The target is the HU domain-containing protein from Phocaeicola coprophilus.

Target sequence: MAVKIAFYESPDPTGDGVKHFHARAVERETIRMDRLSHFVTHRCTVSESDILAVLTALSDVMVDAFLEGHRVYLRGLGYFDITLTNDEIRSLKEGNVRKVHFKSVKFVPEASLRKRLERGMKFVRASSTIPFSNRLTEEEVNEKLAGYFASHPFITRMEMQKLCGFKRSMALACINRLIDEGRLRNMGTRRTPVYVPVEGAFPLPDSEAGE

Starting minibinder sequence: SPELERIYREARRQLIAFAERGGSDDELFALILRRIEALGRAAGPDPARRAEADRRINALVDEYQRLMRERRQ

Predicted starting complex, target first:
């Protein structure tokens, strides 16, 4: 169990010509509610469907609490709070609620969460050659394409770039790999390439029960 | 699905008829793209309908590529 790390060249704001690098976590996925519920049911006696129901209800309850200006505390995790912004107010007499706007929700982790992560965190260098702009695992590309093809019958190179955050060359390399694997077909021309998915090549992760 | 089958059969018939009338390559390409999009819209997000739509899209692509090969001869 380790966080996979790649190193990227940092911007040089001083212009001194010395290259600086920063680390980023790579080859990551987003654990969605269905998978989360699957992991949670293995840690307790509550059914997966009941866990899904609880998590769904939790979001509604949290929204209601935030609409009342309250914070939500989850033991073991921390605090969720709203942030506000306001138009310029130069005196108390200029104070008007119409100048106040919702900005965001922030999460403040409690010390116990941070300490557990600090004790357990391990890093390994990602083993593959890594593009410097945006890197996705094969599984992450498959998930994005499955989501894309759920509502689109084909993809272009430009749309692959937008979907995955790829440079042109990386998008072409990905497309060519998928064609070599028999998962995409070019139905267009070399001048106007259009790529269609082969049947069953990009199934949605949660296809069995539906949502 | 009767809806997907109907869309597919109409699309296939139109594609063949248009190619037989000597329609331009660009117009034939635009035609198949519109029919593929119609299959995708009719399928929606349901996995079983998606799988059927993908199968029919691939069959249309096979037909289109056959027609294009014949035109180049």
């Amino acid at each position: 169990m380790a966080v996979k790390i790649a190193f990227y060249e940092s911007p040089d704001p001083t212009g001194d010509g010395v290259k600086h690098f920063h680390a980023r976590a790579v080859e990551r996925e987003t654990i969605r509610m269905d998978r989360l519920s699957h992991f949670v049911t293995h840690r307790c006696t509550v059914s997966e469907s009941d866990i899904l129901a609880v998590l769904t209800a939790l979001s509604d309850v949290m929204v209601d609490a935030f609409l009342e200006g309250h914070r939500v505390y989850l033991r073991g995790l921390g605090y969720f709070d709203i942030t506000l912004t306001n138009d310029e107010i130069r005196s108390l007499k200029e104070g008007n609620v119409r100048k106040v706007h919702f900005k965001s929700v922030k999460f403040v982790p409690e010390a116990s969460l941070r300490k557990r992560l600090e004790r357990g965190m391990k890093f390994v260098r990602a083993s593959s050659t890594i593009p410097f702009s945006n890197r996705l695992t094969e599984e992450e590309v498959n998930e994005k394409l499955a989501g894309y093809f759920a509502s689109h019958p084909f993809i272009t190179r430009m749309e692959m770039q937008k979907l995955c955050g790829f440079k042109r060359s990386m998008a072409l390399a990905c497309i060519n790999r998928l064609i070599d694997e028999g998962r995409l077909r070019n139905m267009g021309t070399r001048r106007t390439p259009v790529y269609v998915p082969v049947e069953g090549a990009f199934p949605l992760p949660d296809s069995e029960a539906g949502e | 699905s009767p809806e997907l089958e109907r869309i597919y059969r109409e699309a296939r018939r139109q594609l063949i008829a248009f190619a037989e009338r000597g329609g331009s390559d660009d117009e034939l390409f635009a035609l198949i793209l519109r029919r593929i999009e119609a299959l995708g819209r009719a399928a929606g997000p349901d996995p079983a309908r998606r799988a059927e739509a993908d199968r029919r899209i691939n069959a249309l692509v096979d037909e289109y590529q056959r027609l294009m090969r014949e035109r180049r001869q």

All structures and binding outcomes here are computer predictions, not laboratory measurements.

## Round 1: position 5

The first mutation is E to R at position 5, in the binder's first helix, where the glutamate has no consistent contact with the target. The variant ranks about level with the start, which remains the working design. The arginine finds no lasting partner either, which probably explains why reversing the charge matters so little.

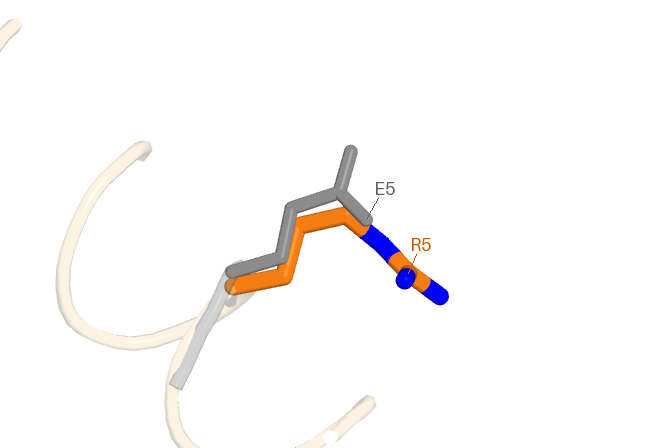
E to R at binder position 5, with the old side chain gray and the new one orange; target residues, blue in other close-ups, are too distant to appear. Each close-up shows one of several predicted models, with close polar atoms joined by dashes; the description keeps to bonds found in a majority of the models.

## Round 2: position 55

Binder R55, in the third helix, lies against target E199 and forms a salt bridge with it. With R to G at position 55, the modelled interface is about as good as before, and the mutation is not carried forward. Glycine only grazes E199, and binder D54 loses its contact with that residue, while binder R50 gains a hydrogen bond to the backbone of target A150. The salt bridge appears dispensable, or its loss may be offset by the new bond.

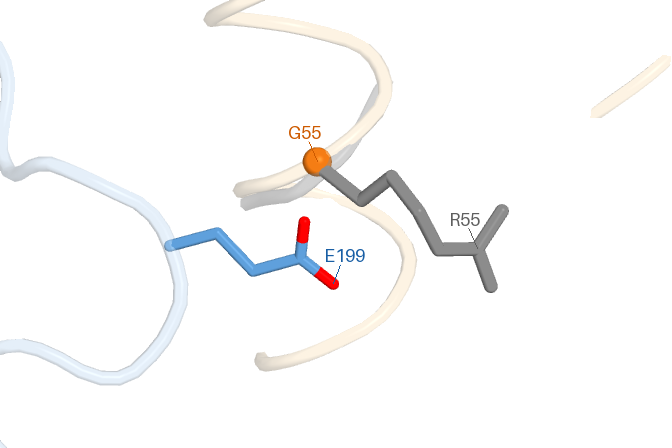
R to G at binder position 55, beside target E199.

## Round 3: position 33

L to R at position 33 replaces a second-helix leucine that rests against target F154 and M187. The variant ranks lower, so the leucine stays. No reliable bound arrangement emerges from which to read new contacts, but a long, charged side chain is probably a poor match for these nonpolar neighbours.

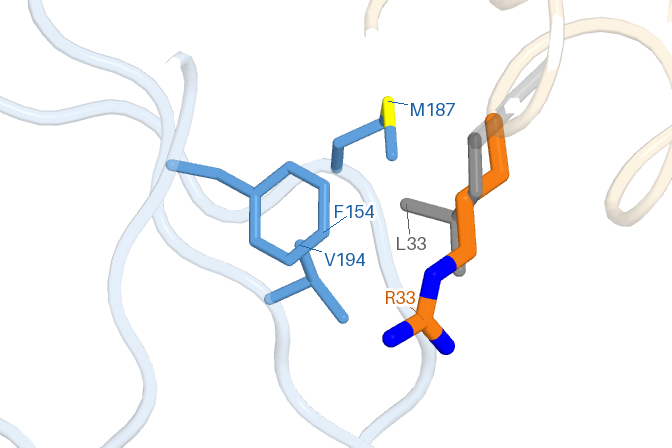
L to R at binder position 33, with target F154, M187 and V194.

## Round 4: position 40

Binder G40, in the second helix, has no regular contact with the target. With G to H at position 40, the variant is expected to be a stronger binder and becomes the working design. The histidine hydrogen-bonds to the backbone of target F149 and A150 and lies against S151, H152 and P153, where a target helix gives way to a loop. Its compact, polar ring likely helps by filling unused space while pairing with exposed backbone groups.

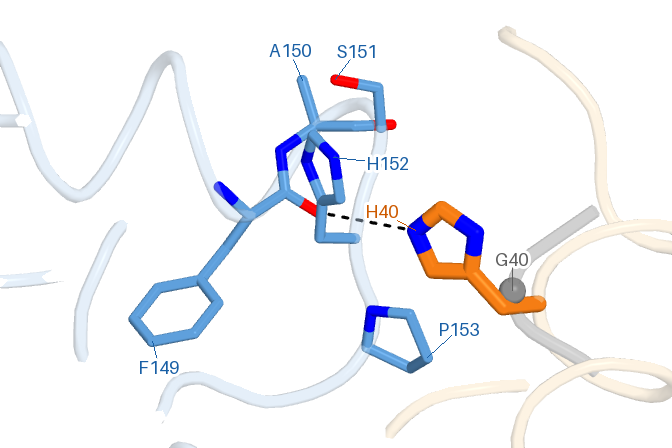
G to H at binder position 40, with target residues F149 through P153.

## Round 5: position 40

H to W at position 40 replaces the ring that bonds to the backbone of target F149 and A150 and touches S151 through P153. The modelled interface deteriorates, and histidine is retained. Tryptophan still meets S151 through P153 but makes no such backbone bonds, and binder R50 loses its hydrogen bond to the backbone of target F149. The larger ring may be too bulky to sit well at this helix end.

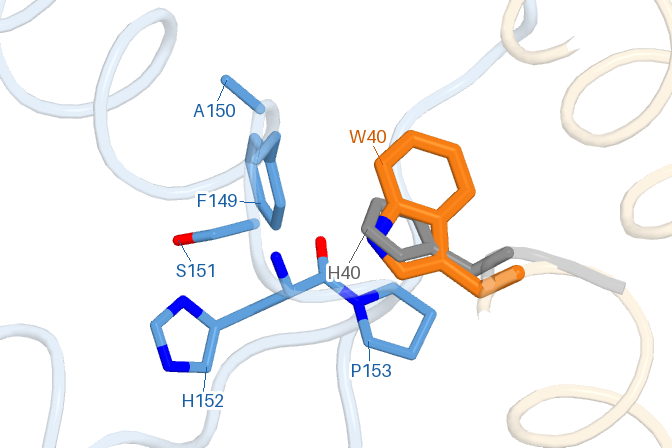
H to W at binder position 40, with target residues F149 through P153.

## Round 6: position 33

L to M at position 33 puts an unbranched nonpolar side chain in place of the leucine touching target F154 and M187. This variant is expected to be a weaker binder and is set aside. Methionine keeps both partners and also reaches target V194, so the contacts alone do not explain the result. Leucine's branched, less flexible shape may fit better.

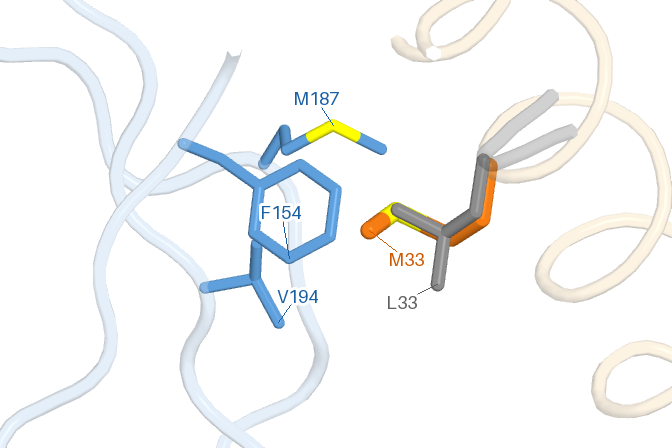
L to M at binder position 33, with target F154, M187 and V194.

## Round 7: position 58

Binder N58, in the third helix, hydrogen-bonds to target R185, partly through backbone atoms, and to the backbone of target P197. After N to V at position 58, the variant ranks far lower, leaving the working design unchanged. Its placement on the target is uncertain. Valine's side chain cannot form hydrogen bonds, so loss of the amide's polar links is a likely cause.

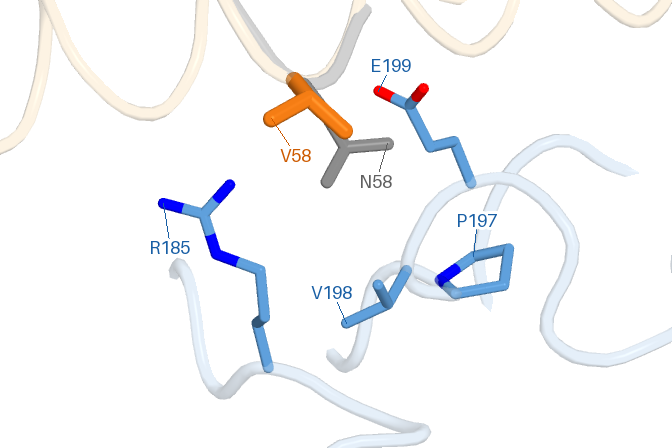
N to V at binder position 58, overlaid on the working design's pose, with target R185, P197, V198 and E199.

## Round 8: position 61

V to A at position 61 trims a third-helix side chain nestled against target R185, M187 and V196. The modelled interface deteriorates, so valine is kept. Alanine only brushes R185 and M187; binder L33 also loses contact with target M187, and binder N58 loses a hydrogen bond to target R185. Valine's bulk seems both to cover this patch and to support neighbouring contacts.

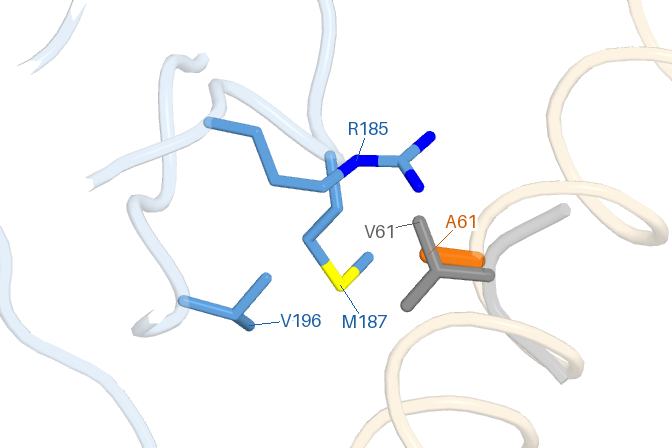
V to A at binder position 61, with target R185, M187 and V196.

## Round 9: position 33

L to A at position 33 shortens the side chain that meets target F154 and M187. The result is expected to be a much weaker binder and is not adopted. The complex cannot be modelled with confidence, but alanine is presumably too small to cover the nonpolar surface that leucine occupies.

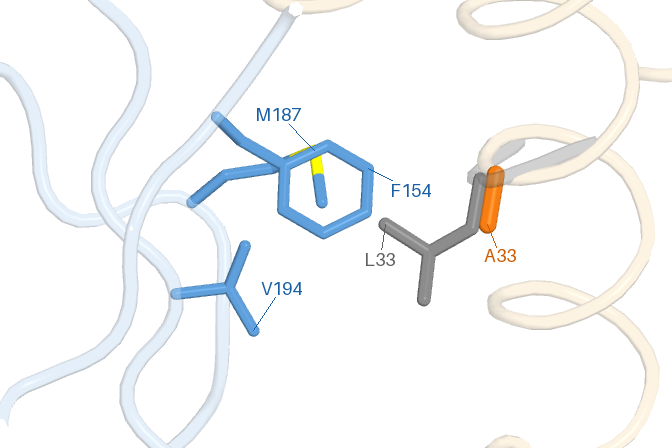
L to A at binder position 33, overlaid on the working design's pose, with target F154, M187 and V194.

## Round 10: position 58

N to F at position 58 substitutes an aromatic ring for the amide that bonds to target R185 and the P197 backbone. The modelled interface deteriorates sharply, and asparagine stays. There is no dependable structure to inspect. Phenylalanine and valine differ greatly in size, which suggests that their shared lack of a polar group is the problem.

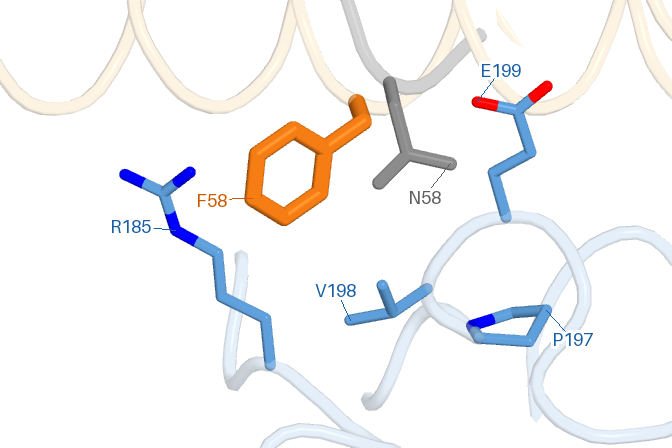
N to F at binder position 58, with target R185, P197, V198 and E199.

## Round 11: position 57

Binder I57, in the third helix, makes only glancing contact with target P153 and V196. With I to Y at position 57, the variant ranks far lower and is dropped. How it would sit on the target is unresolved. Tyrosine may crowd the interface or disturb the binder's own helices, so light contact need not mean spare room.

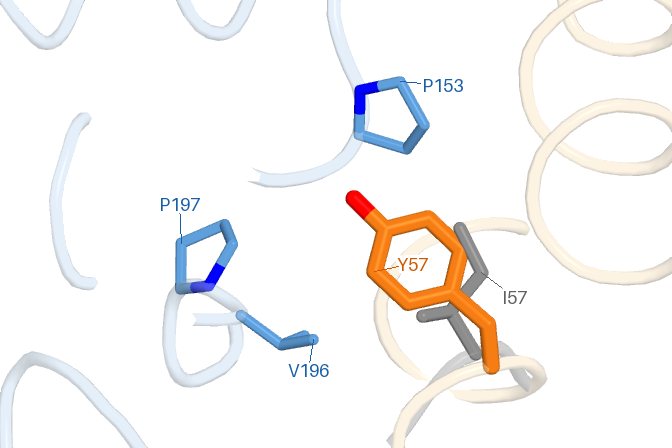
I to Y at binder position 57, overlaid on the working design's pose, with target P153, V196 and P197.

## Round 12: position 62

D to E at position 62 lengthens the third-helix acid that forms a salt bridge with target R185. The variant is expected to be a far weaker binder, so aspartate remains. No trustworthy pose is available. Since the charge is unchanged, the reach and geometry of the acid probably matter.

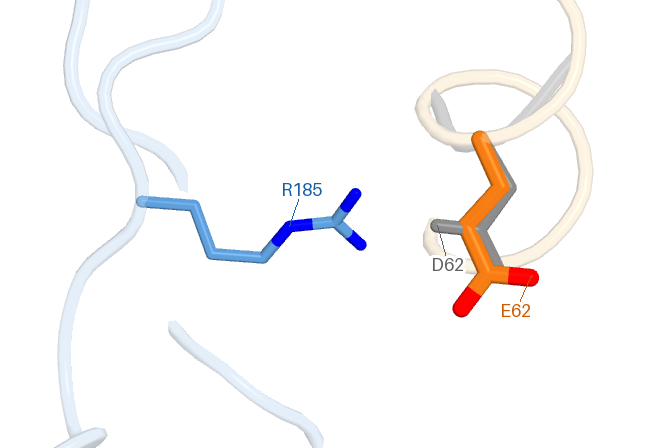
D to E at binder position 62, overlaid on the working design's pose, with target R185.

## Round 13: position 50

In the working design, third-helix R50 leans on target A150 and hydrogen-bonds to the backbone of F149 and A150. On changing R to L at position 50, the modelled interface deteriorates markedly, and the mutation is discarded. The binding arrangement is too uncertain to interpret. Leucine lacks arginine's reach and side-chain hydrogen-bond donors, which likely suit the free carbonyls at the end of the target helix.

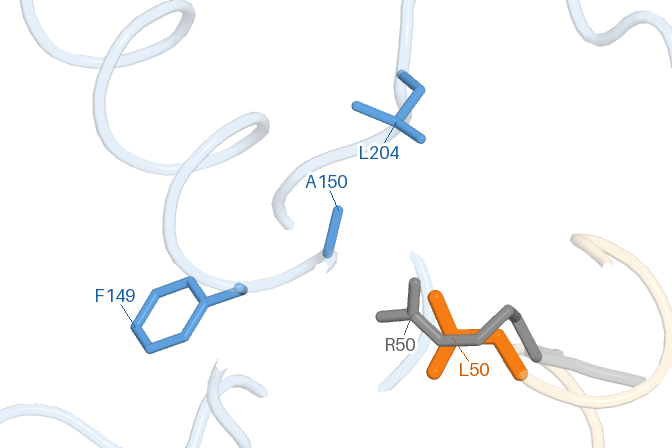
R to L at binder position 50, with target F149, A150 and L204.

## Round 14: position 54

D to W at position 54 replaces a small third-helix acid that sits against target E199. The variant ranks far higher and becomes the working design, now carrying both H40 and W54. Tryptophan spreads across target F149, P153, P197 and E199. Binder E37 gains contact with target P153, while binder R50 loses its bond to the backbone of target F149. The gain plausibly comes from burying aromatic and proline surfaces under a broad ring, perhaps helped by removing a negative charge next to E199.

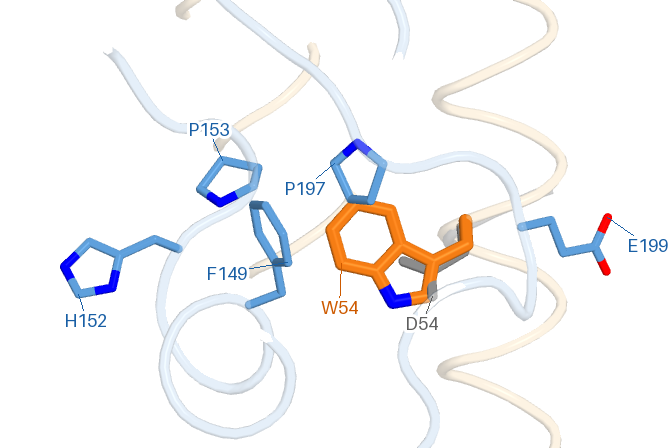
D to W at binder position 54, with target F149, H152, P153, P197 and E199.

## Round 15: position 40

Binder H40 now bonds to the backbone of target F149 and touches S151 through P153. H to Y at position 40 gives a variant expected to be a much weaker binder, so histidine is kept. Tyrosine hydrogen-bonds to the backbone of target F149, A150 and S151 and contacts A150 through P153, which does not account for the drop. As with tryptophan here, a larger ring may carry a cost in fit despite its contacts.

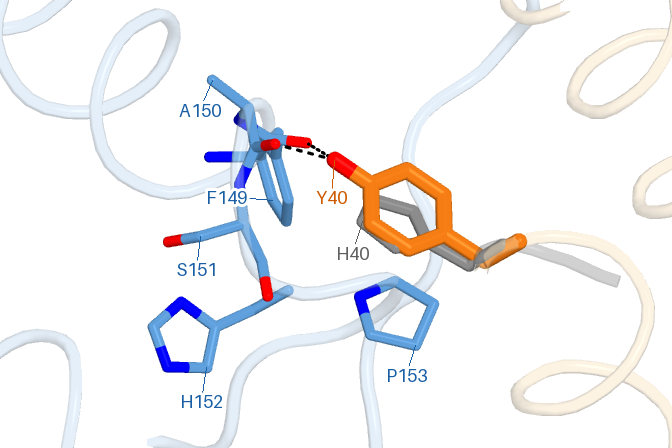
H to Y at binder position 40, with target residues F149 through P153.

## Round 16: position 32

I to F at position 32 enlarges a second-helix residue in contact with target M187. The ranking is essentially unchanged, and the working design keeps isoleucine. Phenylalanine also meets M187, but binder L33 and I36 lose touch with it, and I36 picks up target F154. The nonpolar contacts seem to be redistributed without net benefit.

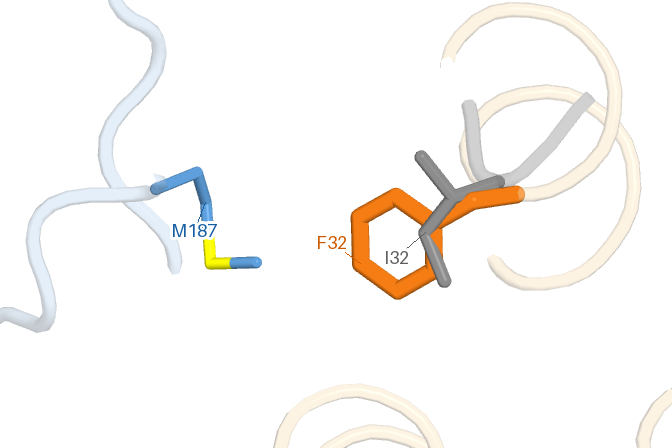
I to F at binder position 32, beside target M187.

## Round 17: position 62

D to E at position 62 is tried with binder W54 now present, again replacing the aspartate paired with target R185. The variant ranks lower and is not kept. Glutamate lies against R185 and preserves the salt bridge, but binder N58 loses its backbone hydrogen bond with R185, and binder Q65 loses its hydrogen bond to the same arginine. The longer acid probably maintains its own pairing at the expense of the surrounding network.

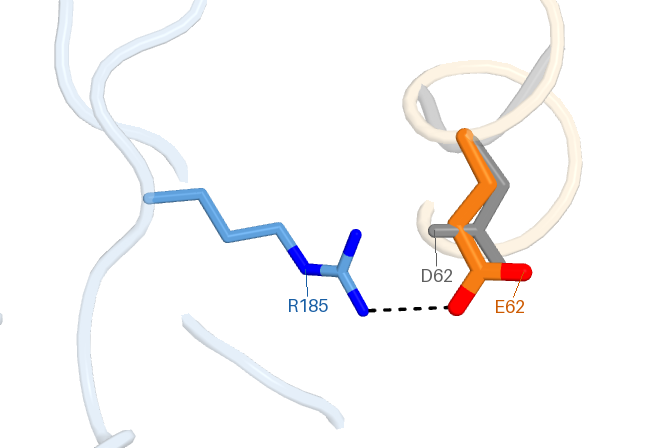
D to E at binder position 62, with the previous binder overlaid on the new pose beside target R185.

## The final design

The best design combines G to H at position 40 with D to W at position 54. It ranks far higher than the start, and its interface is predicted with confidence.

Final sequence: SPELERIYREARRQLIAFAERGGSDDELFALILRRIEALHRAAGPDPARRAEAWRRINALVDEYQRLMRERRQ

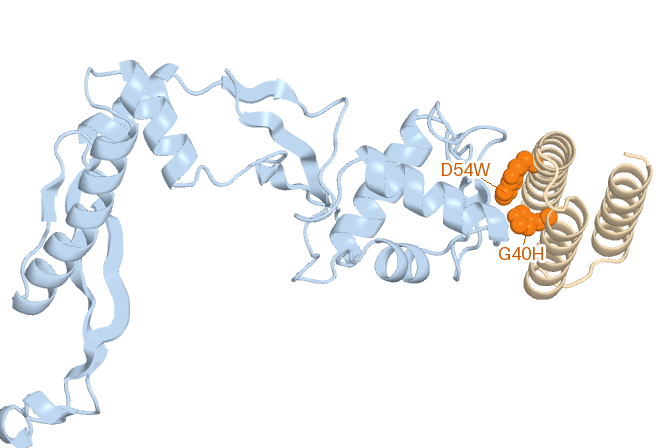
The whole final complex, with the target pale blue, the binder pale orange and the side chains that differ from the start as orange spheres.

## What this target wants from a binder

Around target F149 through P153, the predictions favor tryptophan at binder position 54, reaching across to target P197, with histidine at 40 and arginine at 50 bonding to the target backbone. Larger aromatics at 40 are best avoided, even when they add contacts, as is tyrosine at 57.

Over target F154, M187 and V196, they favor branched nonpolar side chains: leucine at binder position 33 and valine at 61. Alanine at either site ranks lower, as does methionine or arginine at 33. Binder F29, I36 and Y64 also cover target M187, though their preferences are untested.

At target R185, they favor a closely fitted polar network, with asparagine at binder position 58 and aspartate at 62, joined by the unvaried Q65. The changes to avoid here are nonpolar residues at 58 and the longer acid at 62. Binder positions 5, 32 and 55 each tolerate the one substitution tried, so they appear to offer more freedom than the positions that carry the predicted interface.